The target was a putative TM nitroreductase from Eubacteriales.

Target sequence: MTLYEAIYVRKTTRNFSMEPVRGELISSILEYEEELIPYNPDIQTKIEIIGNQDAKARLKGLLTVNAPYYLVLYSEKKEGCFLNAGYMMEQMALYLNSRGIGVYCLRNVHAKKGYDINENLHDLIILAFGLPKTELYKTAYSAKRLELSELCTFKSEIGSSMKAILEAARLAPSNMNLQPWRFVVYDNRVHVFMKKPPVANALLQHMAEFDIGMMLSHIMIAAEDMWIDISIKKLENINSKSIPNNAYVTSIALK

Starting minibinder sequence: SSLAEELKEAFKEYDEVIEDDPETNQSFLKNLQFITLVFSKDPKKAAEKYKELEEKAKGMNKEEVKEAAKEYLKELFPEDPEVQELVKQ

Predicted complex (target, then binder):
Amino acid sequence: MTLYEAIYVRKTTRNFSMEPVRGELISSILEYEEELIPYNPDIQTKIEIIGNQDAKARLKGLLTVNAPYYLVLYSEKKEGCFLNAGYMMEQMALYLNSRGIGVYCLRNVHAKKGYDINENLHDLIILAFGLPKTELYKTAYSAKRLELSELCTFKSEIGSSMKAILEAARLAPSNMNLQPWRFVVYDNRVHVFMKKPPVANALLQHMAEFDIGMMLSHIMIAAEDMWIDISIKKLENINSKSIPNNAYVTSIALK
Amino acid sequence: SSLAEELKEAFKEYDEVIEDDPETNQSFLKNLQFITLVFSKDPKKAAEKYKELEEKAKGMNKEEVKEAAKEYLKELFPEDPEVQELVKQ
């Protein structure tokens, strides 16, 4: 199963078998870490896998999901780190799902660093993973997502390539299903906006940035699967007057 | 409503965790902060009331934290019958 295919069928797993996955899978996850495409390659990151036997000592907070493994993304804390984390970790989650492995994104849990994790790196996100006890893939039901007509302001008619990319974006997961992304769409480019939090608050901002990162990874994955060359670049002359209460994030051009 | 569903899940998650320590209690309160700031009709008031809750909850055990959180929710959502039912429990 490709990452693009997984976008359309994956379900969150909450109940895990405690049986170990094969060692080849653990090795492939560590190799895939090197294949993760960062949104911002200037932000240092590191992944660590924690076995369940170490979870009580290493993981603190609301750890309500019992899984054989936990995957931690550590990152520098600097501008854009949450968006970068969402971009990278959604690739990892889809990779695991494509291999028949269940994934649950933990909230409100943090990890004590291992001794080999640099002091400047902080845990930003943790995934629980393992063999699912429930259906890994959708049979007929999916979480409700806003329609493209609700997410997009169309300035042009669009072709099948742009529609497929936007559909993949629409299907991205988000905290509390808030779907904080909005689009201004032309035939060969899209300007990406993030809904502003209702109040100035770091937690709300960081969660929305993480969600935007996950959504942007869906666009990249769809473009790669369809052999569409895209460029992602923050332009200087984009304003939000036509889409109030939204902050400009970046633009995507289909070449 | 999505508010009541999120709050019920937050309390359920907190009840399921055996640990009664500052990290667990802070994680629960941070989760409530996120939910209440998203759903409040007056998010600035919600943010102010949350700061009061966070300060009040320092040194509390899990049961005391839950009671303080219920009072906070009662104040923020007085006209939401699902929230009012939740805080009665």
């Amino acid at each position: 199963m490709t990452l693009y295919e997984a976008i359309y069928v994956r379900k969150t797993t909450r109940n895990f078998s405690m049986e170990p996955v094969r060692g080849e899978l653990i090795s492939s996850i560590l190799e895939y870490e090197e294949e993760l495409i960062p949104y911002n390659p200037d932000i240092q990151t590191k992944i660590e896998i924690i076995g369940n036997q170490d979870a009580k000592a290493r993981l603190k907070g609301l750890l309500t999901v019992n899984a054989p493994y936990y995957l931690v993304l550590y990152s520098e804390k600097k501008e854009g780190c949450f968006l970068n984390a969402g971009y990278m970790m959604e690739q990892m989650a889809l990779y695991l799902n494509s291999r028949g492995i269940g994934v649950y994104c933990l909230r409100n849990v943090h990890a004590k660093k291992g001794y080999d994790i640099n002091e400047n790196l902080h845990d930003l996100i943790i995934l629980a993973f393992g063999l699912p006890k429930t259906e890994l893939y959708k049979t007929a039901y999916s979480a409700k997502r806003l329609e493209l007509s609700e997410l997009c302001t169309f300035k042009s008619e669009i072709g099948s390539s742009m529609k497929a990319i936007l559909e993949a974006a629409r299907l991205a997961p988000s905290n509390m299903n808030l779907q904080p992304w909005r689009f201004v769409v032309y035939d060969n480019r899209v300007h990406v906006f993030m809904k502003k939090p209702p109040v100035a608050n770091a937690l709300l901002q960081h969660m929305a940035e993480f969600d935007i990162g996950m959504m942007l990874s869906h666009i990249m994955i769809a473009a790669e699967d369809m052999w569409i060359d895209i460029s992602i670049k923050k332009l200087e002359n984009i304003n939000s007057k036509s889409i109030p209460n939204n902050a400009y994030v970046t633009s995507i051009a289909l070449k | 409503s999505s508010l009541a569903e999120e709050l019920k899940e937050a309390f359920k998650e907190y009840d399921e965790v055996i640990e009664d320590d500052p990290e667990t209690n802070q994680s629960f309160l941070k989760n409530l902060q996120f939910i209440t700031l998203v759903f409040s009709k007056d998010p600035k008031k919600a943010a102010e009331k949350y700061k009061e809750l966070e300060e009040k909850a320092k040194g509390m055990n899990k049961e005391e934290v839950k009671e303080a959180a219920k009072e906070y929710l009662k104040e923020l959502f007085p006209e939401d019958p699902e929230v009012q039912e939740l805080v009665k429990q």

Binding was never measured; every structure and outcome described here is a computed prediction.

As for E6->K + S27->K, the binder was predicted to end up binding far worse. In the parent, E6 of helix 1 lay against target M176, while S27 of helix 2 met target L62 and N108 and hydrogen-bonded to the N108 backbone. The variant could not be placed reliably on the target. A long, charged lysine may have been too much for the serine's site, but the two replacements were not separated.

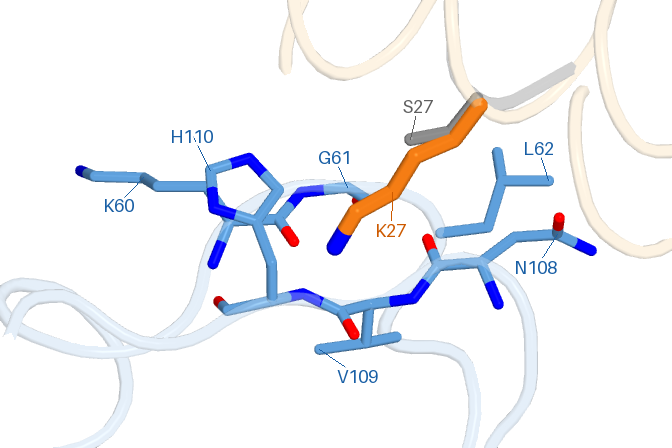
S27->K near target L62 and N108, with the variant laid onto the parent's pose (old side chain gray, new one orange, target residues blue). Throughout, dashed lines are the polar contacts of just the one model drawn; the discussion ignores those that don't recur across predictions.

Applied to the parent, N31->Y + Q33->K + D42->N strongly disfavored binding in the prediction. On helix 2, Y31 traded the asparagine's contact with target N108 for packing and a hydrogen bond with R107. K33 rested on target L203, which glutamine had only grazed, and loop position 42 made no lasting contact either way. Binder E13 gained a salt bridge to target R14, but binder L37 lost target V199. These mixed changes did not identify a culprit.

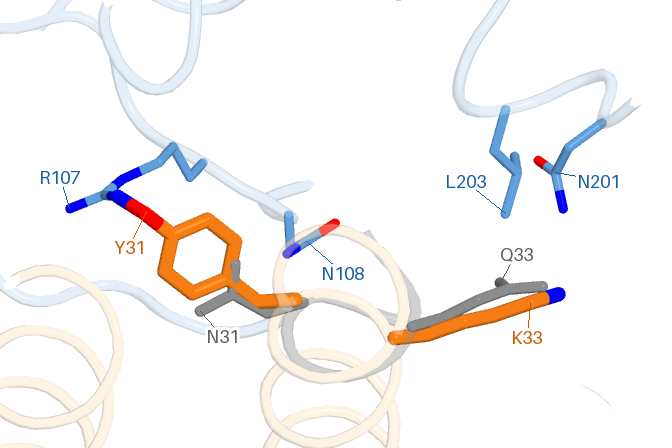
N31->Y + Q33->K beside target R107, N108, N201 and L203.

Grafting F28->G + F34->N + L37->F onto the parent greatly loosened its predicted grip, leaving no dependable bound arrangement. All three positions lay in helix 2. F28 had only brushed target L62, but F34 had nestled among N175, M176, L203, L204 and M207, and L37 had covered V199, N201 and L204. Putting a small polar amide into the largely hydrophobic site of F34 was a plausible cause, although glycine could also have weakened the helix.

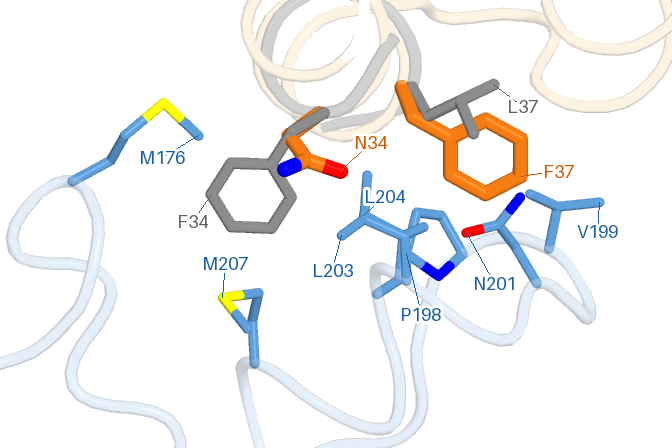
F34->N + L37->F near target M176, V199, L203, L204 and M207, with the variant laid onto the parent's pose.

When the binder underwent E6->D + E13->Q in helix 1, its complex was expected to form less readily. The shorter D6 scarcely reached target M176, while Q13 kept the contact with target T64. Either the lost reach at position 6 or the lost charge at position 13 could have been responsible.

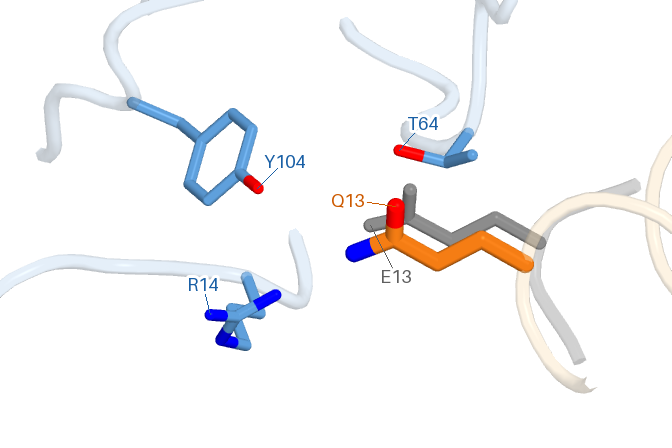
E13->Q beside target R14, T64 and Y104.

With V38->A, the binder was expected to bind less tightly. This helix 2 valine had pressed against target M176 and L178, whereas alanine only skimmed them and L204. Removing two methyl groups presumably left the hydrophobic patch underfilled, and a new salt bridge between binder E6 and target R107 did not make up for it.

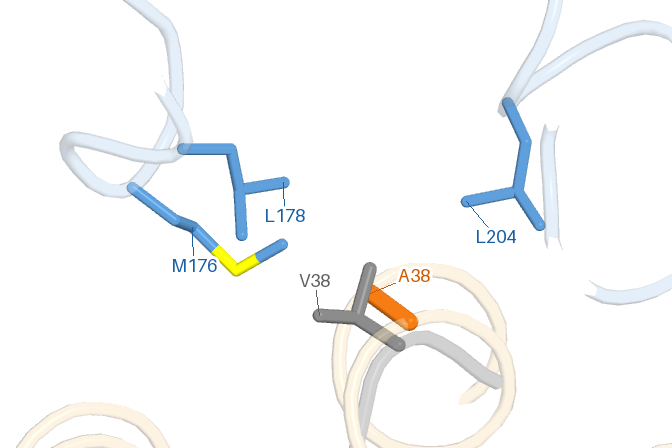
V38->A facing target M176, L178 and L204.

I35->M + K44->F was a probable impairment. M35 in helix 2 kept the isoleucine's contact with target M176, and F44 in helix 3 settled on target V199, which lysine had hardly reached. Binder T24 also gained target G61. The added contacts did not explain the decline.

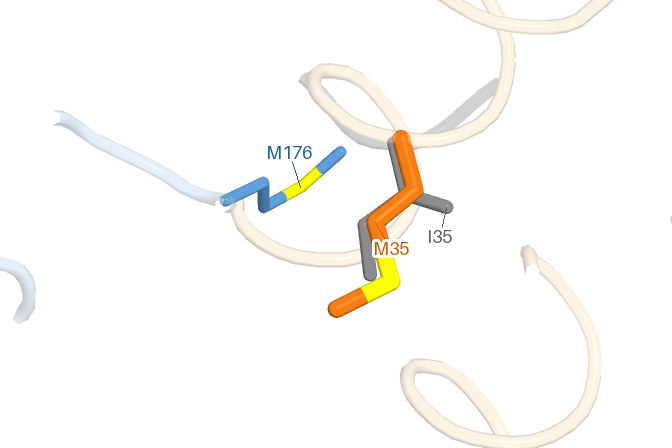
I35->M next to target M176.

As for P43->T, the modelled binder ended up binding worse. Threonine, like proline, lay against the target loop residues P198 and V199, but binder L37 lost its hold on V199. The rigid proline ring may have shaped the beginning of helix 3 so that both binder residues could meet this loop.

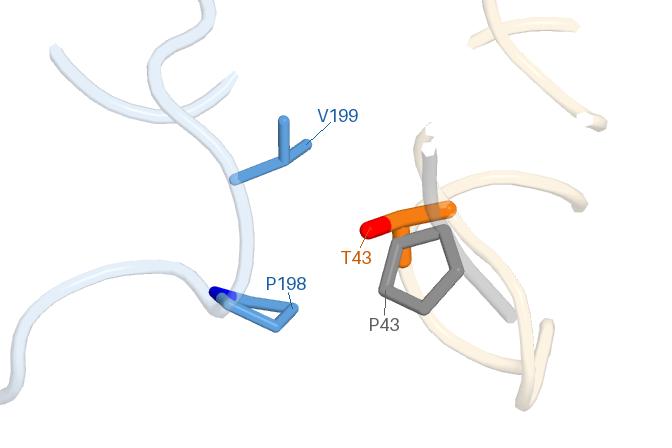
P43->T beside target P198 and V199.

Applied to the parent, F34->Y was predicted to favor binding, and this variant became the new parent. Tyrosine preserved the ring's contacts with target N175, M176, L203, L204 and M207 and also reached R107. The site apparently had room for a hydroxyl at its polar edge while the ring stayed in hydrophobic surroundings.

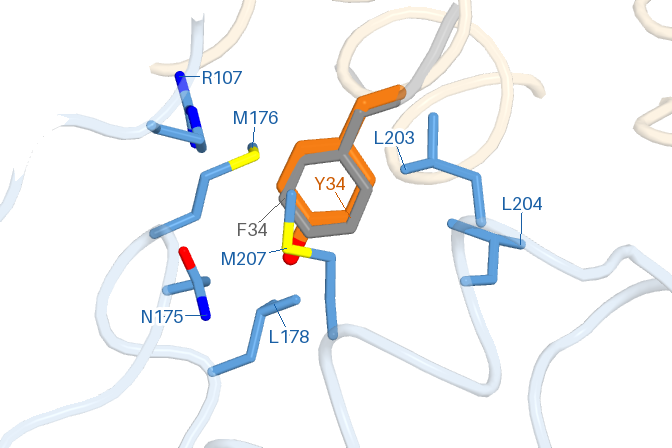
F34->Y among target R107, N175, M176, L203, L204 and M207.

Grafting S27->A + K30->T onto the parent improved its computed grip, and both replacements were carried forward. A27 gave up the hydrogen bond to the target N108 backbone but kept L62 and N108 and added G61. One helical turn along, T30 sat against target L203, which lysine had only grazed. Binder Q33 also gained L203, while binder E23 lost target K60. Compact side chains may have let helix 2 settle more snugly.

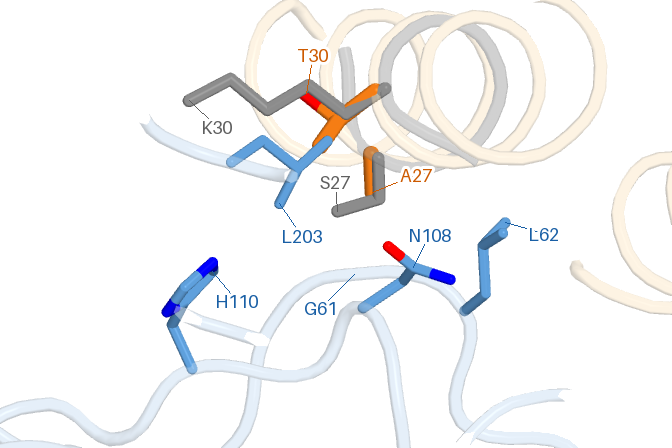
S27->A + K30->T near target G61, L62, N108 and L203.

When the binder underwent N31->Y + Y34->F + A47->L, its complex was expected to form more readily, and this variant became the parent. N31 had by then been hydrogen-bonding to target R107 and N108. Y31 kept a bond to R107 and spread its ring across L62, R107 and N108, while the restored F34 relinquished R107 and retained its other partners. In helix 3, L47 lightly touched target V199, A200 and N201, where alanine had made no lasting contact, and binder E23 regained target K60. Y31 may have made the hydroxyl at position 34 dispensable. Since N31->Y had also appeared in a much poorer variant, its value seemed to depend on the accompanying residues.

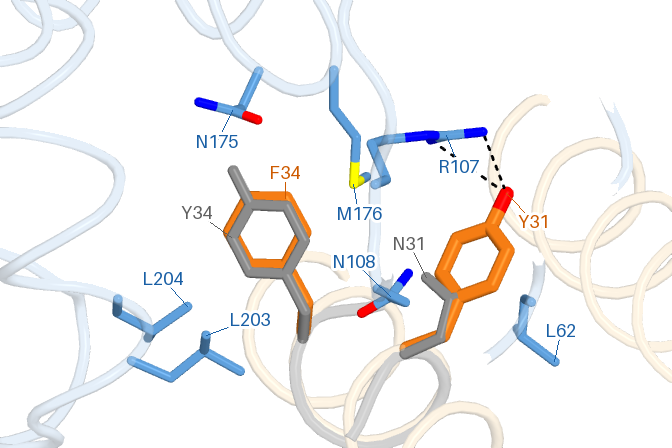
N31->Y + Y34->F near target L62, R107, N108, M176 and L203.

With P43->L, the binder was expected to bind far less tightly. Leucine still met target P198 and V199, but binder L37 lost V199 and N201, and binder T30 lost L203. Both a polar and a hydrophobic replacement had now disturbed L37, suggesting that proline mattered for the geometry it imposed.

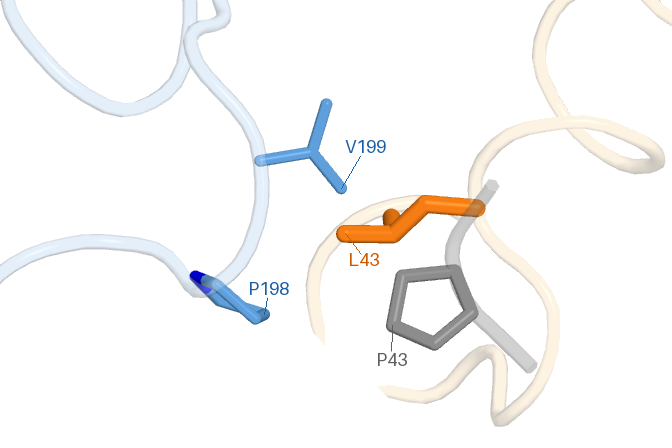
P43->L against target P198 and V199.

V38->I was a probable wash, and the parent kept its valine. Isoleucine maintained the contacts with target M176 and L178 and added L204. Taken with the alanine result, this suggested that valine already filled the patch adequately and that one more carbon was merely tolerated.

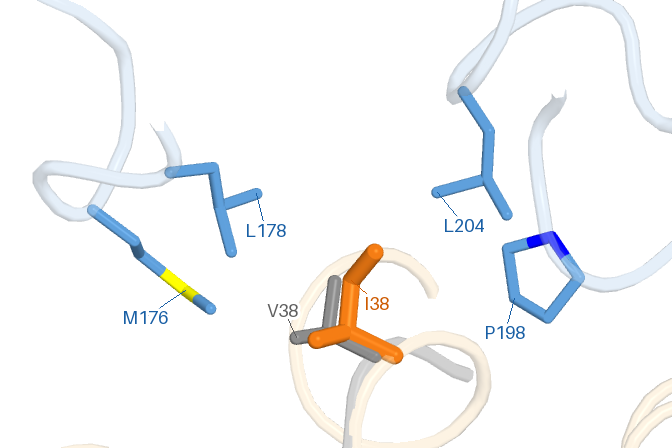
V38->I among target M176, L178, P198 and L204.

As for Y31->F + L37->N + L47->F, the binder was predicted to end up binding far worse. Lacking the hydroxyl, F31 lost the hydrogen bond to target R107 and touched only that residue. The polar N37 retained target L204 but neither V199 nor N201, and F47 remained peripheral. Binder Q33 and F34 lost target L203, and V38 lost M176, although I35 regained it. Weakening two anchors together probably shifted helix 2.

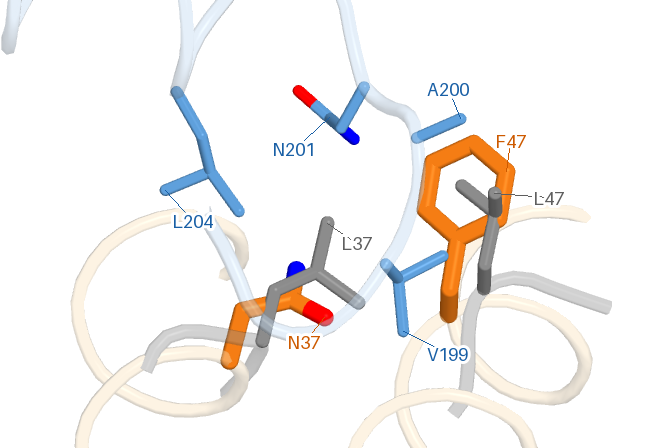
L37->N + L47->F near target V199, A200, N201 and L204.

Applied to the parent, A27->S + D42->N was roughly binding-neutral in the prediction and was not retained. Serine recovered the hydrogen bond to the target N108 backbone but lost L62, an apparently even trade, and position 42 again had no stable partner. This hinted that the earlier gain from S27->A + K30->T owed more to threonine, though neither was tested alone.

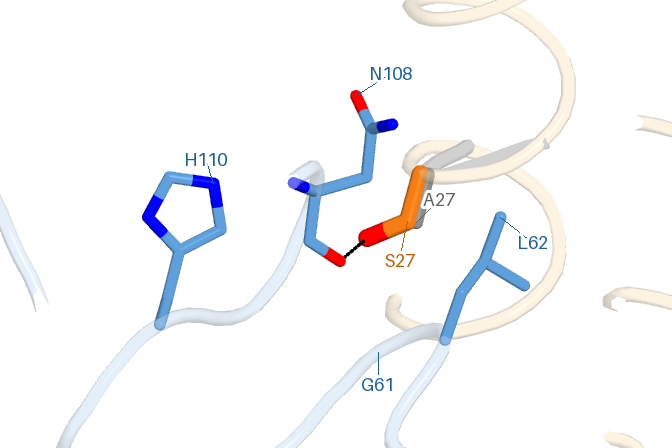
A27->S beside target G61, L62, N108 and H110.

Grafting E13->N + T24->V + L37->V onto the parent greatly loosened its modelled grip. N13 still touched target T64 but could not keep the salt bridge that the parent's glutamate now made with R107. V24, early in helix 2, made firmer contact with target G61, while the shorter V37 reached only L204 and gave up V199 and N201. The lost charge and the lost reach were both plausible causes.

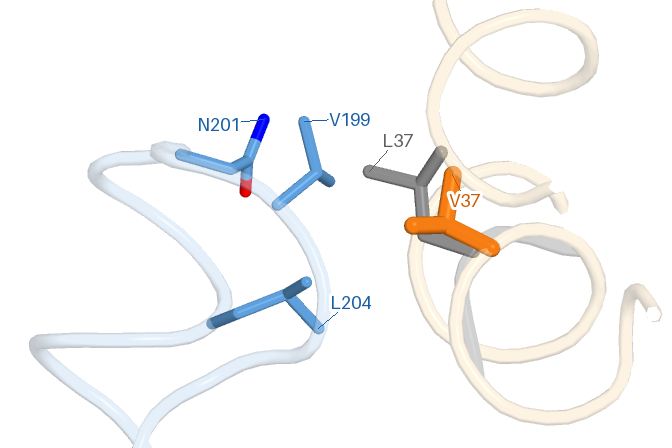
L37->V facing target V199, N201 and L204.

The best design overall therefore carried S27->A + K30->T + N31->Y + A47->L, with position 34 back to phenylalanine. It was predicted to bind far better than the starting design, through a confidently modelled interface.

Final sequence: SSLAEELKEAFKEYDEVIEDDPETNQAFLTYLQFITLVFSKDPKKALEKYKELEEKAKGMNKEEVKEAAKEYLKELFPEDPEVQELVKQ

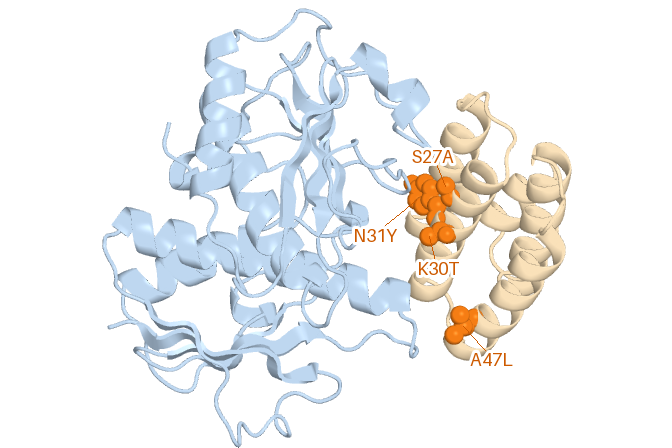
The final complex, with the target pale blue, the binder pale orange and side chains that differ from the start as orange spheres.

The predictions favored an interface carried mainly by binder helix 2. Its core was an aromatic ring, phenylalanine or tyrosine, at position 34 among target M176, L203, L204 and M207, with valine or isoleucine at 38 against M176 and L178. Leucine at 37 and proline at 43 together held the target loop around V199, and every variant that replaced either fared worse. On the more polar side, the preferred combination placed tyrosine at 31 and glutamate at 13 against target R107, alanine or serine at 27 beside N108, and threonine at 30 on L203. The predictions argued against shrinking the hydrophobic anchors or making them polar and, less firmly because the replacements came in groups, against lysine at 27 or altering the glutamates at 6 and 13.